# Tuning a minibinder against a bacterial ribose-phosphate diphosphokinase

The target, ribose-phosphate diphosphokinase: MEGKVTVLSPDAGGVKRAERYARHLDASVAFIYKRRDPVAHNESAALSMAGKVKDRHVLIVDDMIDTAGTVCNAAEMVREFGAKSVRITATHGIFSEPSLDRIKNAPVEEVIVTNTLPVASDIAALDKVKVLSIAPILAETLSAIFMDSSVSEIFLGENA

The starting binder, 85 residues long: SLSINSDDFNSILFKNGEVISYTRDDGDYKEPTIDEDDIKDLFDSVPYDAPEKSVTVTIDGKEYDAVADRFEEDDNDYIVLQYEQ

Co-folded model of the target and the binder:
């Protein structure tokens, strides 16, 4: 994958997570936030974006994907701002309705989750959906415990 | 809505008066140094519910003209600061 990478959080609360991804990927950080319009007294607020997505390969990161509304809306926004490619990743894939249709129609190359939760077969069958196994990490950890090795040594490279 | 489209920009996100994230397009991941009094002055001077504000800040000992935007999310008070090298 050629070109610069930007890791994007759909909100300010996830920016530290996006930063951890970005440090591992040698990437920049962006995020989406809302400001209340001082003239309007309701919940309609303009979405704003900090960080650069134009001509970047954008990775949208979140803890989980449920109905996929937030991450698909973020994908549309970064595409409108000129991203070169858009991918979504989350640890947990819940995929409640109407996530199937939203993901099908989303302007993204891939949606990447782990198998920490069962993924419905209709979701997993989508070409853009990739489900990664967490089992190798667990197996390595359990092997270290049973071979009288320190589990902390496995995590030092991940938490530095 | 605010967006910096320059090829050479950096950003710093403050949450409740503390630096919690930053990005530099030059590949430097060293945490920026900003005087705590300057951070306090940002939070005292940048209003909610207003257009982004131009400010002058000292970052790593150098003065920059930057754009600051203030917002609230989940009862947290944020400023995002963006500036060009």
């Amino acid at each position: 994958m050629e070109g610069k990478v930007t890791v994007l959080s759909p909100d300010a609360g996830g920016v530290k997570r996006a930063e951890r991804y970005a440090r591992h990927l040698d990437a920049s950080v962006a995020f989406i936030y809302k400001r209340r319009d001082p003239v309007a007294h309701n919940e309609s607020a303009a979405l704003s974006m900090a960080g650069k997505v134009k001509d970047r390969h954008v990775l949208i990161v979140d803890d989980m994907i449920d109905t996929a509304g937030t991450v698909c809306n973020a994908a549309e926004m970064v595409r409108e701002f000129g991203a070169k490619s858009v991918r979504i990743t989350a640890t947990h894939g819940i995929f409640s309705e109407p996530s199937l249709d939203r993901i099908k129609n989303a302007p993204v190359e891939e949606v990447i989750v782990t198998n920490t939760l069962p993924v419905a077969s209709d979701i997993a069958a989508l070409d853009k959906v990739k489900v990664l196994s967490i089992a190798p990490i667990l197996a390595e950890t359990l092997s270290a415990i049973f071979m009288d090795s320190s589990v902390s040594e496995i995590f030092l490279g991940e938490n530095a | 809505s605010l967006s910096i489209n320059s090829d050479d920009f950096n950003s710093i996100l403050f949450k409740n008066g503390e630096v919690i994230s930053y990005t530099r397009d030059d590949g430097d991941y060293k945490e920026p140094t900003i005087d705590e009094d300057d951070i306090k002055d940002l939070f005292d001077s940048v209003p909610y519910d207003a257009p982004e504000k131009s400010v002058t800040v000292t970052i790593d000992g150098k003065e920059y003209d930057a754009v600051a935007d203030r917002f609230e999310e989940d009862d947290n008070d944020y400023i995002v600061l963006q500036y060009e090298q």

The binder's sheet lies against target strand residues V29, F31, Y33 and A50, with helix residue V15 and the D11–G13 loop alongside. Target R35, K52 and R56 add positive charges. All structures here are models, and every gain, loss or tie is calculated rather than measured. Each candidate is built on the best design so far, called the baseline, and compared with it.

## 1. R24K + Q82H

Binder loop residue R24 only grazes target S28. Strand residue Q82 rests on target A50 and hydrogen-bonds to the G51 backbone.

With R24K + Q82H, the binder is predicted to hold the target more firmly, and this becomes the baseline. H82 keeps A50 and now hydrogen-bonds to target Y33, while K24 stays marginal. The new bond may help, but neither swap is tested alone.

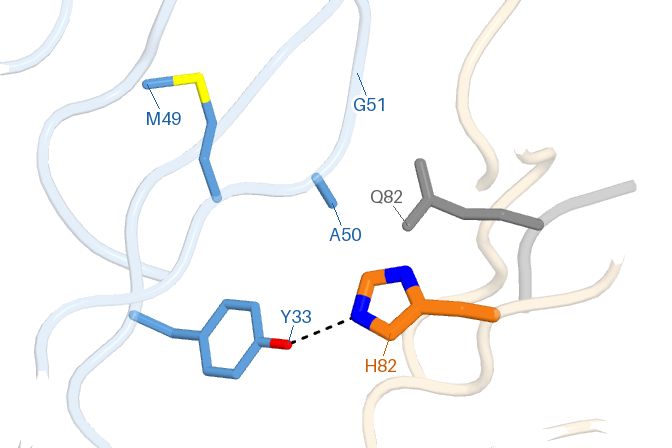
Q82H beside target Y33, M49, A50 and G51, with the old side chain gray, the new one orange and target residues blue. Throughout, dashed lines are the polar contacts of just the one model drawn; a bond that most other predictions lack is treated as absent in the text.

## 2. L2V + D25G

Both binder residues lie in loops. L2 brushes target R35, A46 and L47, and D25 forms a salt bridge with target K52.

The variant and the baseline are predicted to bind about equally, so the baseline stands. V2 remains peripheral and G25 loses the bridge. That charge pair may be worth little, or new contacts from binder T23 to target V29 and F31 may compensate.

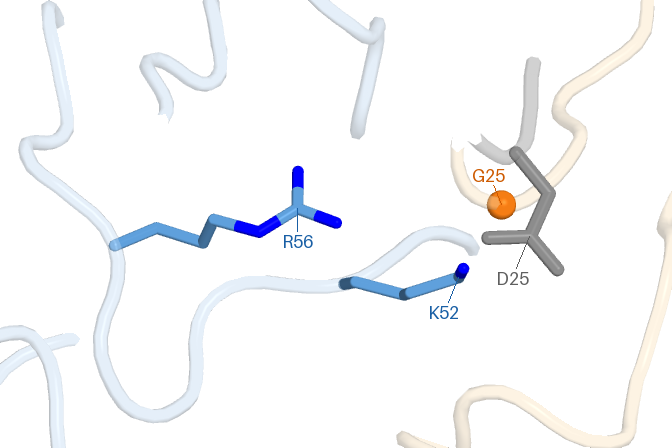
D25G with target K52 and R56.

## 3. S6P + E73Q

Binder loop residue S6 hydrogen-bonds to the backbone of target M49. Strand residue E73 bonds to the backbone of target A12 and G13, but sits near the like-charged D11.

The predicted outcome is a gain in binding, and both swaps carry forward. P6 nestles against target M49 and F81, while Q73 trades the backbone bonds for a hydrogen bond to D11. Added nonpolar contact and relief of repulsion could each contribute.

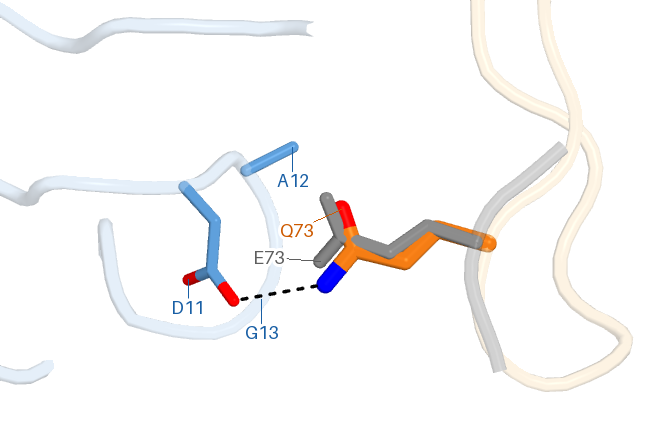
E73Q with target D11, A12 and G13.

## 4. D7G + S21W

Binder loop residue D7 leans on target K54. The small strand residue S21 hardly reaches target V15, E19 and V29.

With these swaps, the modelled hold on the target tightens, giving a new baseline. W21 spreads across target V15, V29, F31, A50 and G51, displacing binder T23 from the last three. G7 makes little contact, and binder Q73 picks up the A12 and G13 backbone bonds. A broad ring covering a hydrophobic patch is the likeliest explanation, though D7G may share the credit.

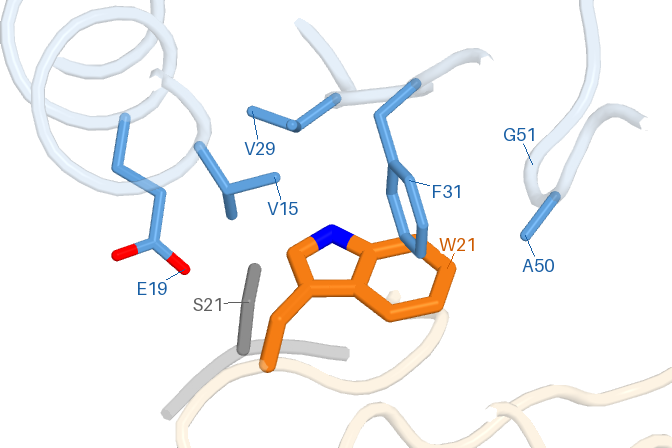
S21W with target V15, E19, V29, F31, A50 and G51.

## 5. D8E + Q73E

Binder loop residue D8 has no lasting target contact. Q73 hydrogen-bonds to target D11 and the A12–G13 backbone.

This pair is predicted to be neutral for binding and is not kept. E8 finds no partner, and E73 retains the backbone bonds while again facing D11's charge. That repulsion seems mild, or is offset by a new salt bridge from binder K24 to target E19.

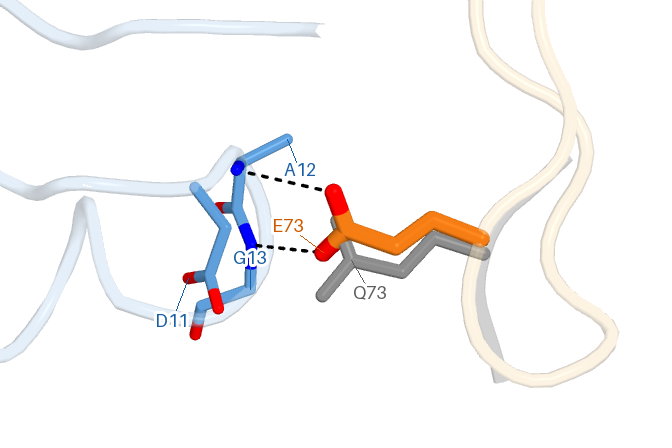
Q73E with target D11, A12 and G13.

## 6. D69E + F71Y

These binder residues share a strand. D69 hydrogen-bonds to target Y33 and lies against R35, while F71 touches target A12 and Y33.

The binder is predicted to hold the target far less firmly, so the baseline stays. E69 keeps the Y33 bond and forms a salt bridge with R35. However, Y71 loses A12, binder P51 leaves R35, and Q73 loses its backbone bonds. Slightly larger side chains may disturb a close fit here.

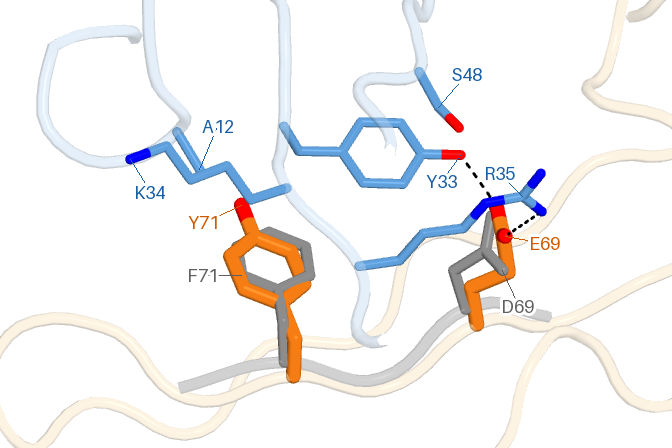
D69E + F71Y with target A12, Y33, K34, R35 and S48.

## 7. D8E + Y83F

Neither binder loop residue D8 nor strand residue Y83 touches the target consistently.

Variant and baseline are expected to bind about the same, and neither swap is kept. The new side chains also stay clear of the target, which probably explains the tie.

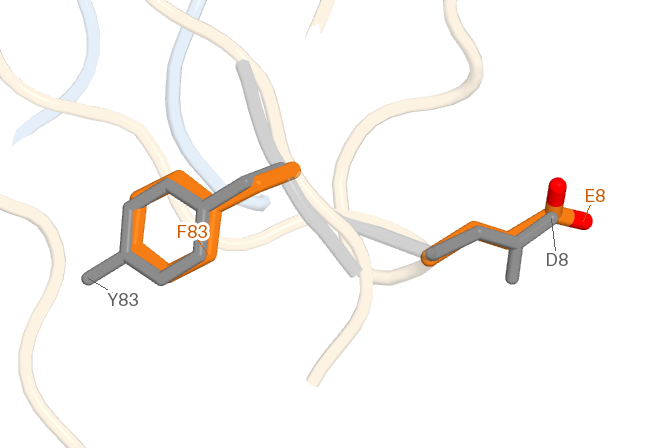
D8E + Y83F, with no target residue near enough to draw.

## 8. P51Q + D69F

Binder loop residue P51 rests against target R35. D69 touches R35 too, and hydrogen-bonds to target Y33.

The computed outcome is a loss of binding, leaving the baseline in place. Q51 gives up R35 and only skims target P38. F69 still contacts Y33 and R35 but cannot make the hydrogen bond. Either loss could be responsible.

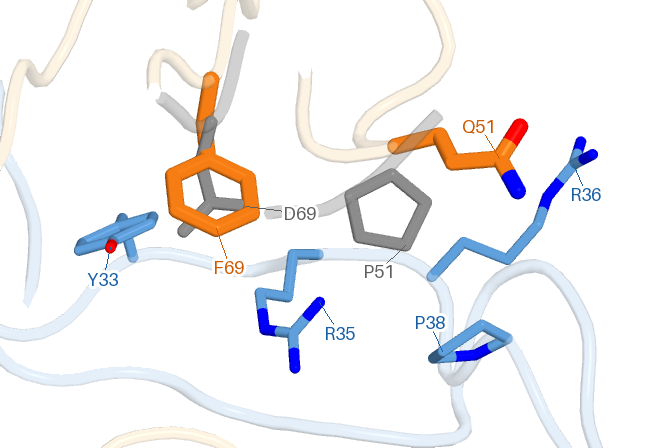
P51Q + D69F with target Y33, R35, R36 and P38.

## 9. P51A + Y78Q

Binder P51 contacts target R35, and strand residue Y78 covers target A12.

The predicted hold loosens, and both swaps are dropped. A51 still reaches R35 and adds target P38, but Q78 nearly loses A12, and binder L13 slips off target V15. Reduced nonpolar cover may be the cost, along with losing proline's stiffening of the loop.

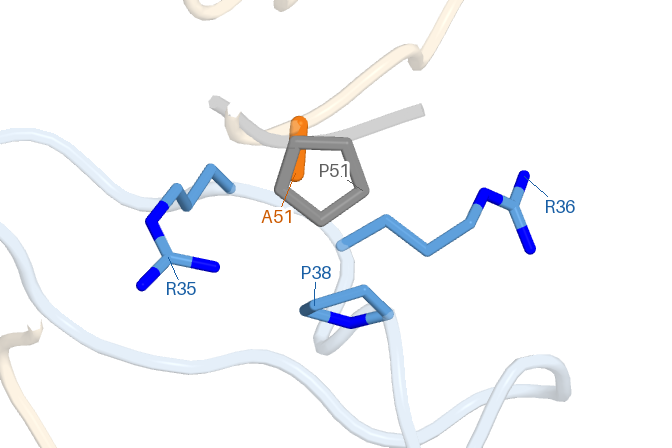
P51A with target R35, R36 and P38.

## 10. I20V + K24S

Binder strand residue I20 lightly touches target K16 and E19, and loop residue K24 grazes E19.

These swaps are predicted to be neutral, so the baseline is unchanged. The backbone of V20 hydrogen-bonds to target K16, and S24 brushes target S28. Neither original side chain seems to contribute much.

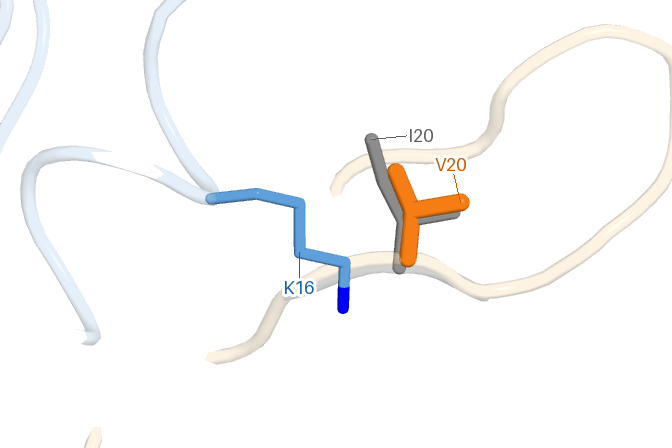
I20V with target K16.

## 11. W21L + F71W

Binder W21 spans the target patch from V15 to G51, and F71 sits against target A12 and Y33.

The binder is modelled as holding the target less firmly, and the candidate is set aside. L21 keeps V15, V29 and F31 but falls short of A50 and G51. W71 keeps both partners, yet binder Q73 loses its backbone bonds. Less coverage at 21 and more bulk at 71 are both plausible causes.

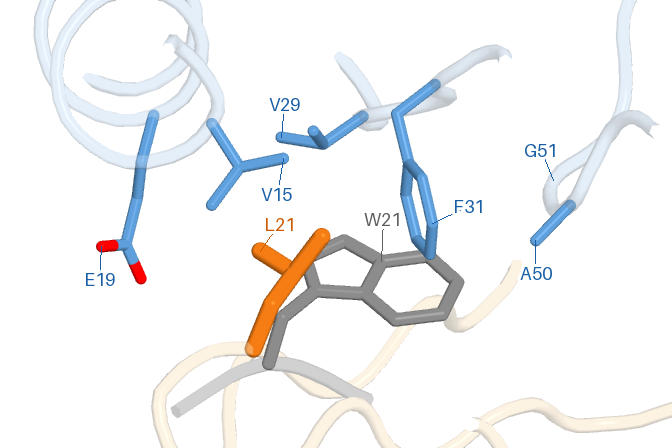
W21L with target V15, E19, V29, F31, A50 and G51.

## 12. D25N + F71M

In this baseline, binder D25 hydrogen-bonds to target S28 and pairs with R56. F71 touches target A12 and Y33.

The variant is predicted to bind more weakly and is not kept. N25 has no stable contact, M71 loses A12, and binder Q73 again loses its backbone bonds. Since an earlier baseline tolerated D25G, suspicion leans toward F71M. Every replacement for F71 coincides with Q73 losing those bonds, suggesting that phenylalanine helps seat this strand.

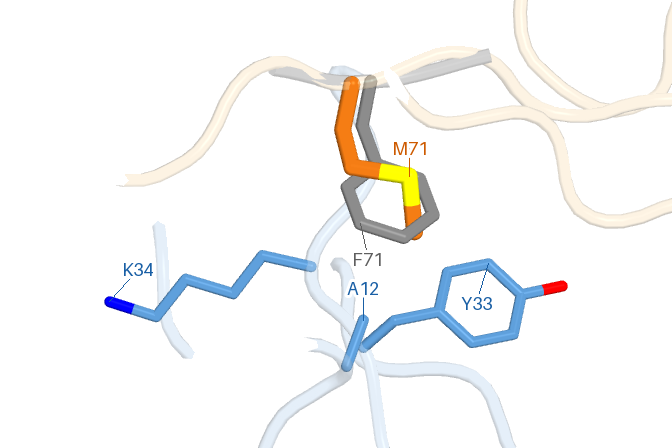
F71M with target A12, Y33 and K34.

## 13. W21L + E52L

Binder W21 covers the target's hydrophobic patch, and loop residue E52 forms a salt bridge with target R35.

The predicted outcome is a loss of binding, so the baseline remains. L52 loses steady contact with the target, and L21 again misses A50 and G51. Two setbacks involving leucine point to the value of tryptophan's reach, although the broken bridge may also count.

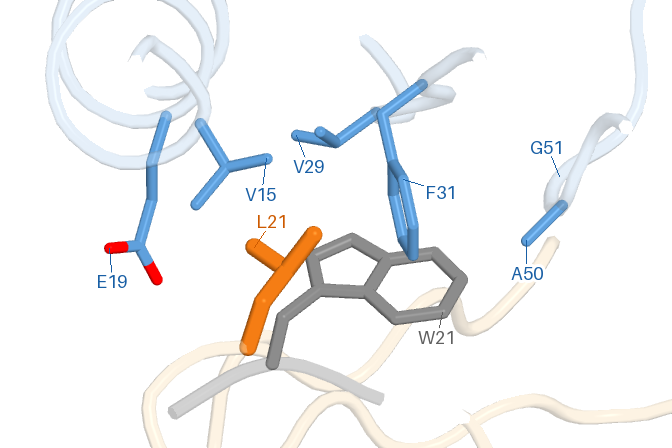
W21L with target V15, E19, V29, F31, A50 and G51.

## 14. I4F + V80Y

Binder loop residue I4 just reaches target F81. Strand residue V80 fits against target F31 and Y33.

The modelled hold loosens sharply, and the swaps are discarded. F4 makes no steady contact. Y80 adds target A50, but the binder shifts, pulling W21 off A50 and P6 off target M49 and F81. The ring probably needs more room than this spot offers.

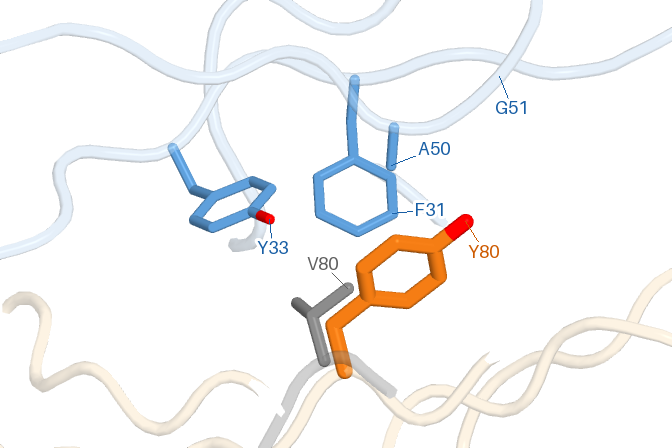
V80Y with target F31, Y33, A50 and G51.

## 15. G7Q + V80W

Binder G7 skims target G51 and K52, while V80 meets target F31 and Y33.

This pair is predicted to be highly detrimental to binding and is not kept. Q7 finds no partner. W80 reaches target A50, but the binder again moves, and P6 and W21 lose the same contacts. Seeing this with two different companion swaps implicates bulk at position 80.

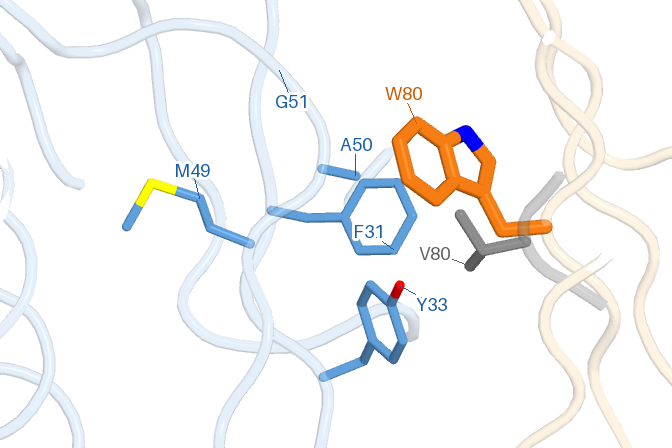
V80W with target F31, Y33, M49, A50 and G51.

## What this target wants

The best design overall is candidate 4, carrying S6P + D7G + S21W + R24K + E73Q + Q82H. It is predicted to bind far better than the start, with a confidently modelled interface.

Its sequence: SLSINPGDFNSILFKNGEVIWYTKDDGDYKEPTIDEDDIKDLFDSVPYDAPEKSVTVTIDGKEYDAVADRFEQDDNDYIVLHYEQ

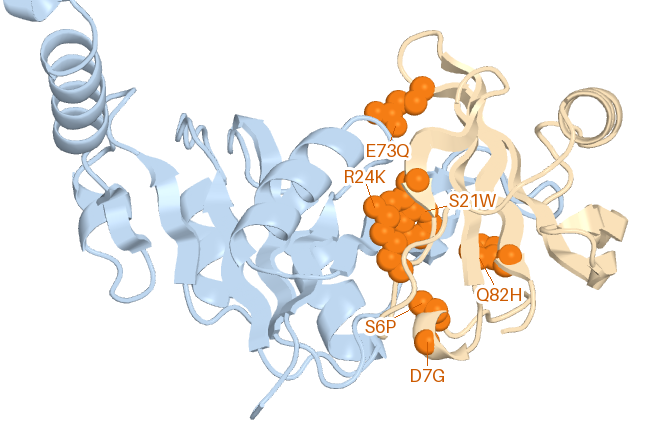
The final complex, with the target pale blue, the binder pale orange and side chains that differ from the start as orange spheres.

Because swaps come in pairs, preferences at single positions are inferences. The predictions favor a hydrophobic center of well-matched sizes. On the binder, that means a broad tryptophan at 21 and L13 over target V15 and F31, with a compact valine at 80 against target F31 and Y33. They also favor F71 and Y78 over target A12, P6 against target M49 and F81, and P51 against target R35.

Around that center, they favor hydrogen bonds from binder D69 and H82 to target Y33, and an acidic residue at 52 facing target R35. Glutamine and glutamate both serve at binder position 73, beside the target's D11–G13 loop. Binder positions 2, 8, 20, 24 and 83 appear tolerant of the swaps tried.

Above all, the predictions argue against large aromatics at binder position 80, and also against shrinking W21 or replacing F71 or D69. An added contact does little good if the binder gives up better ones to make it.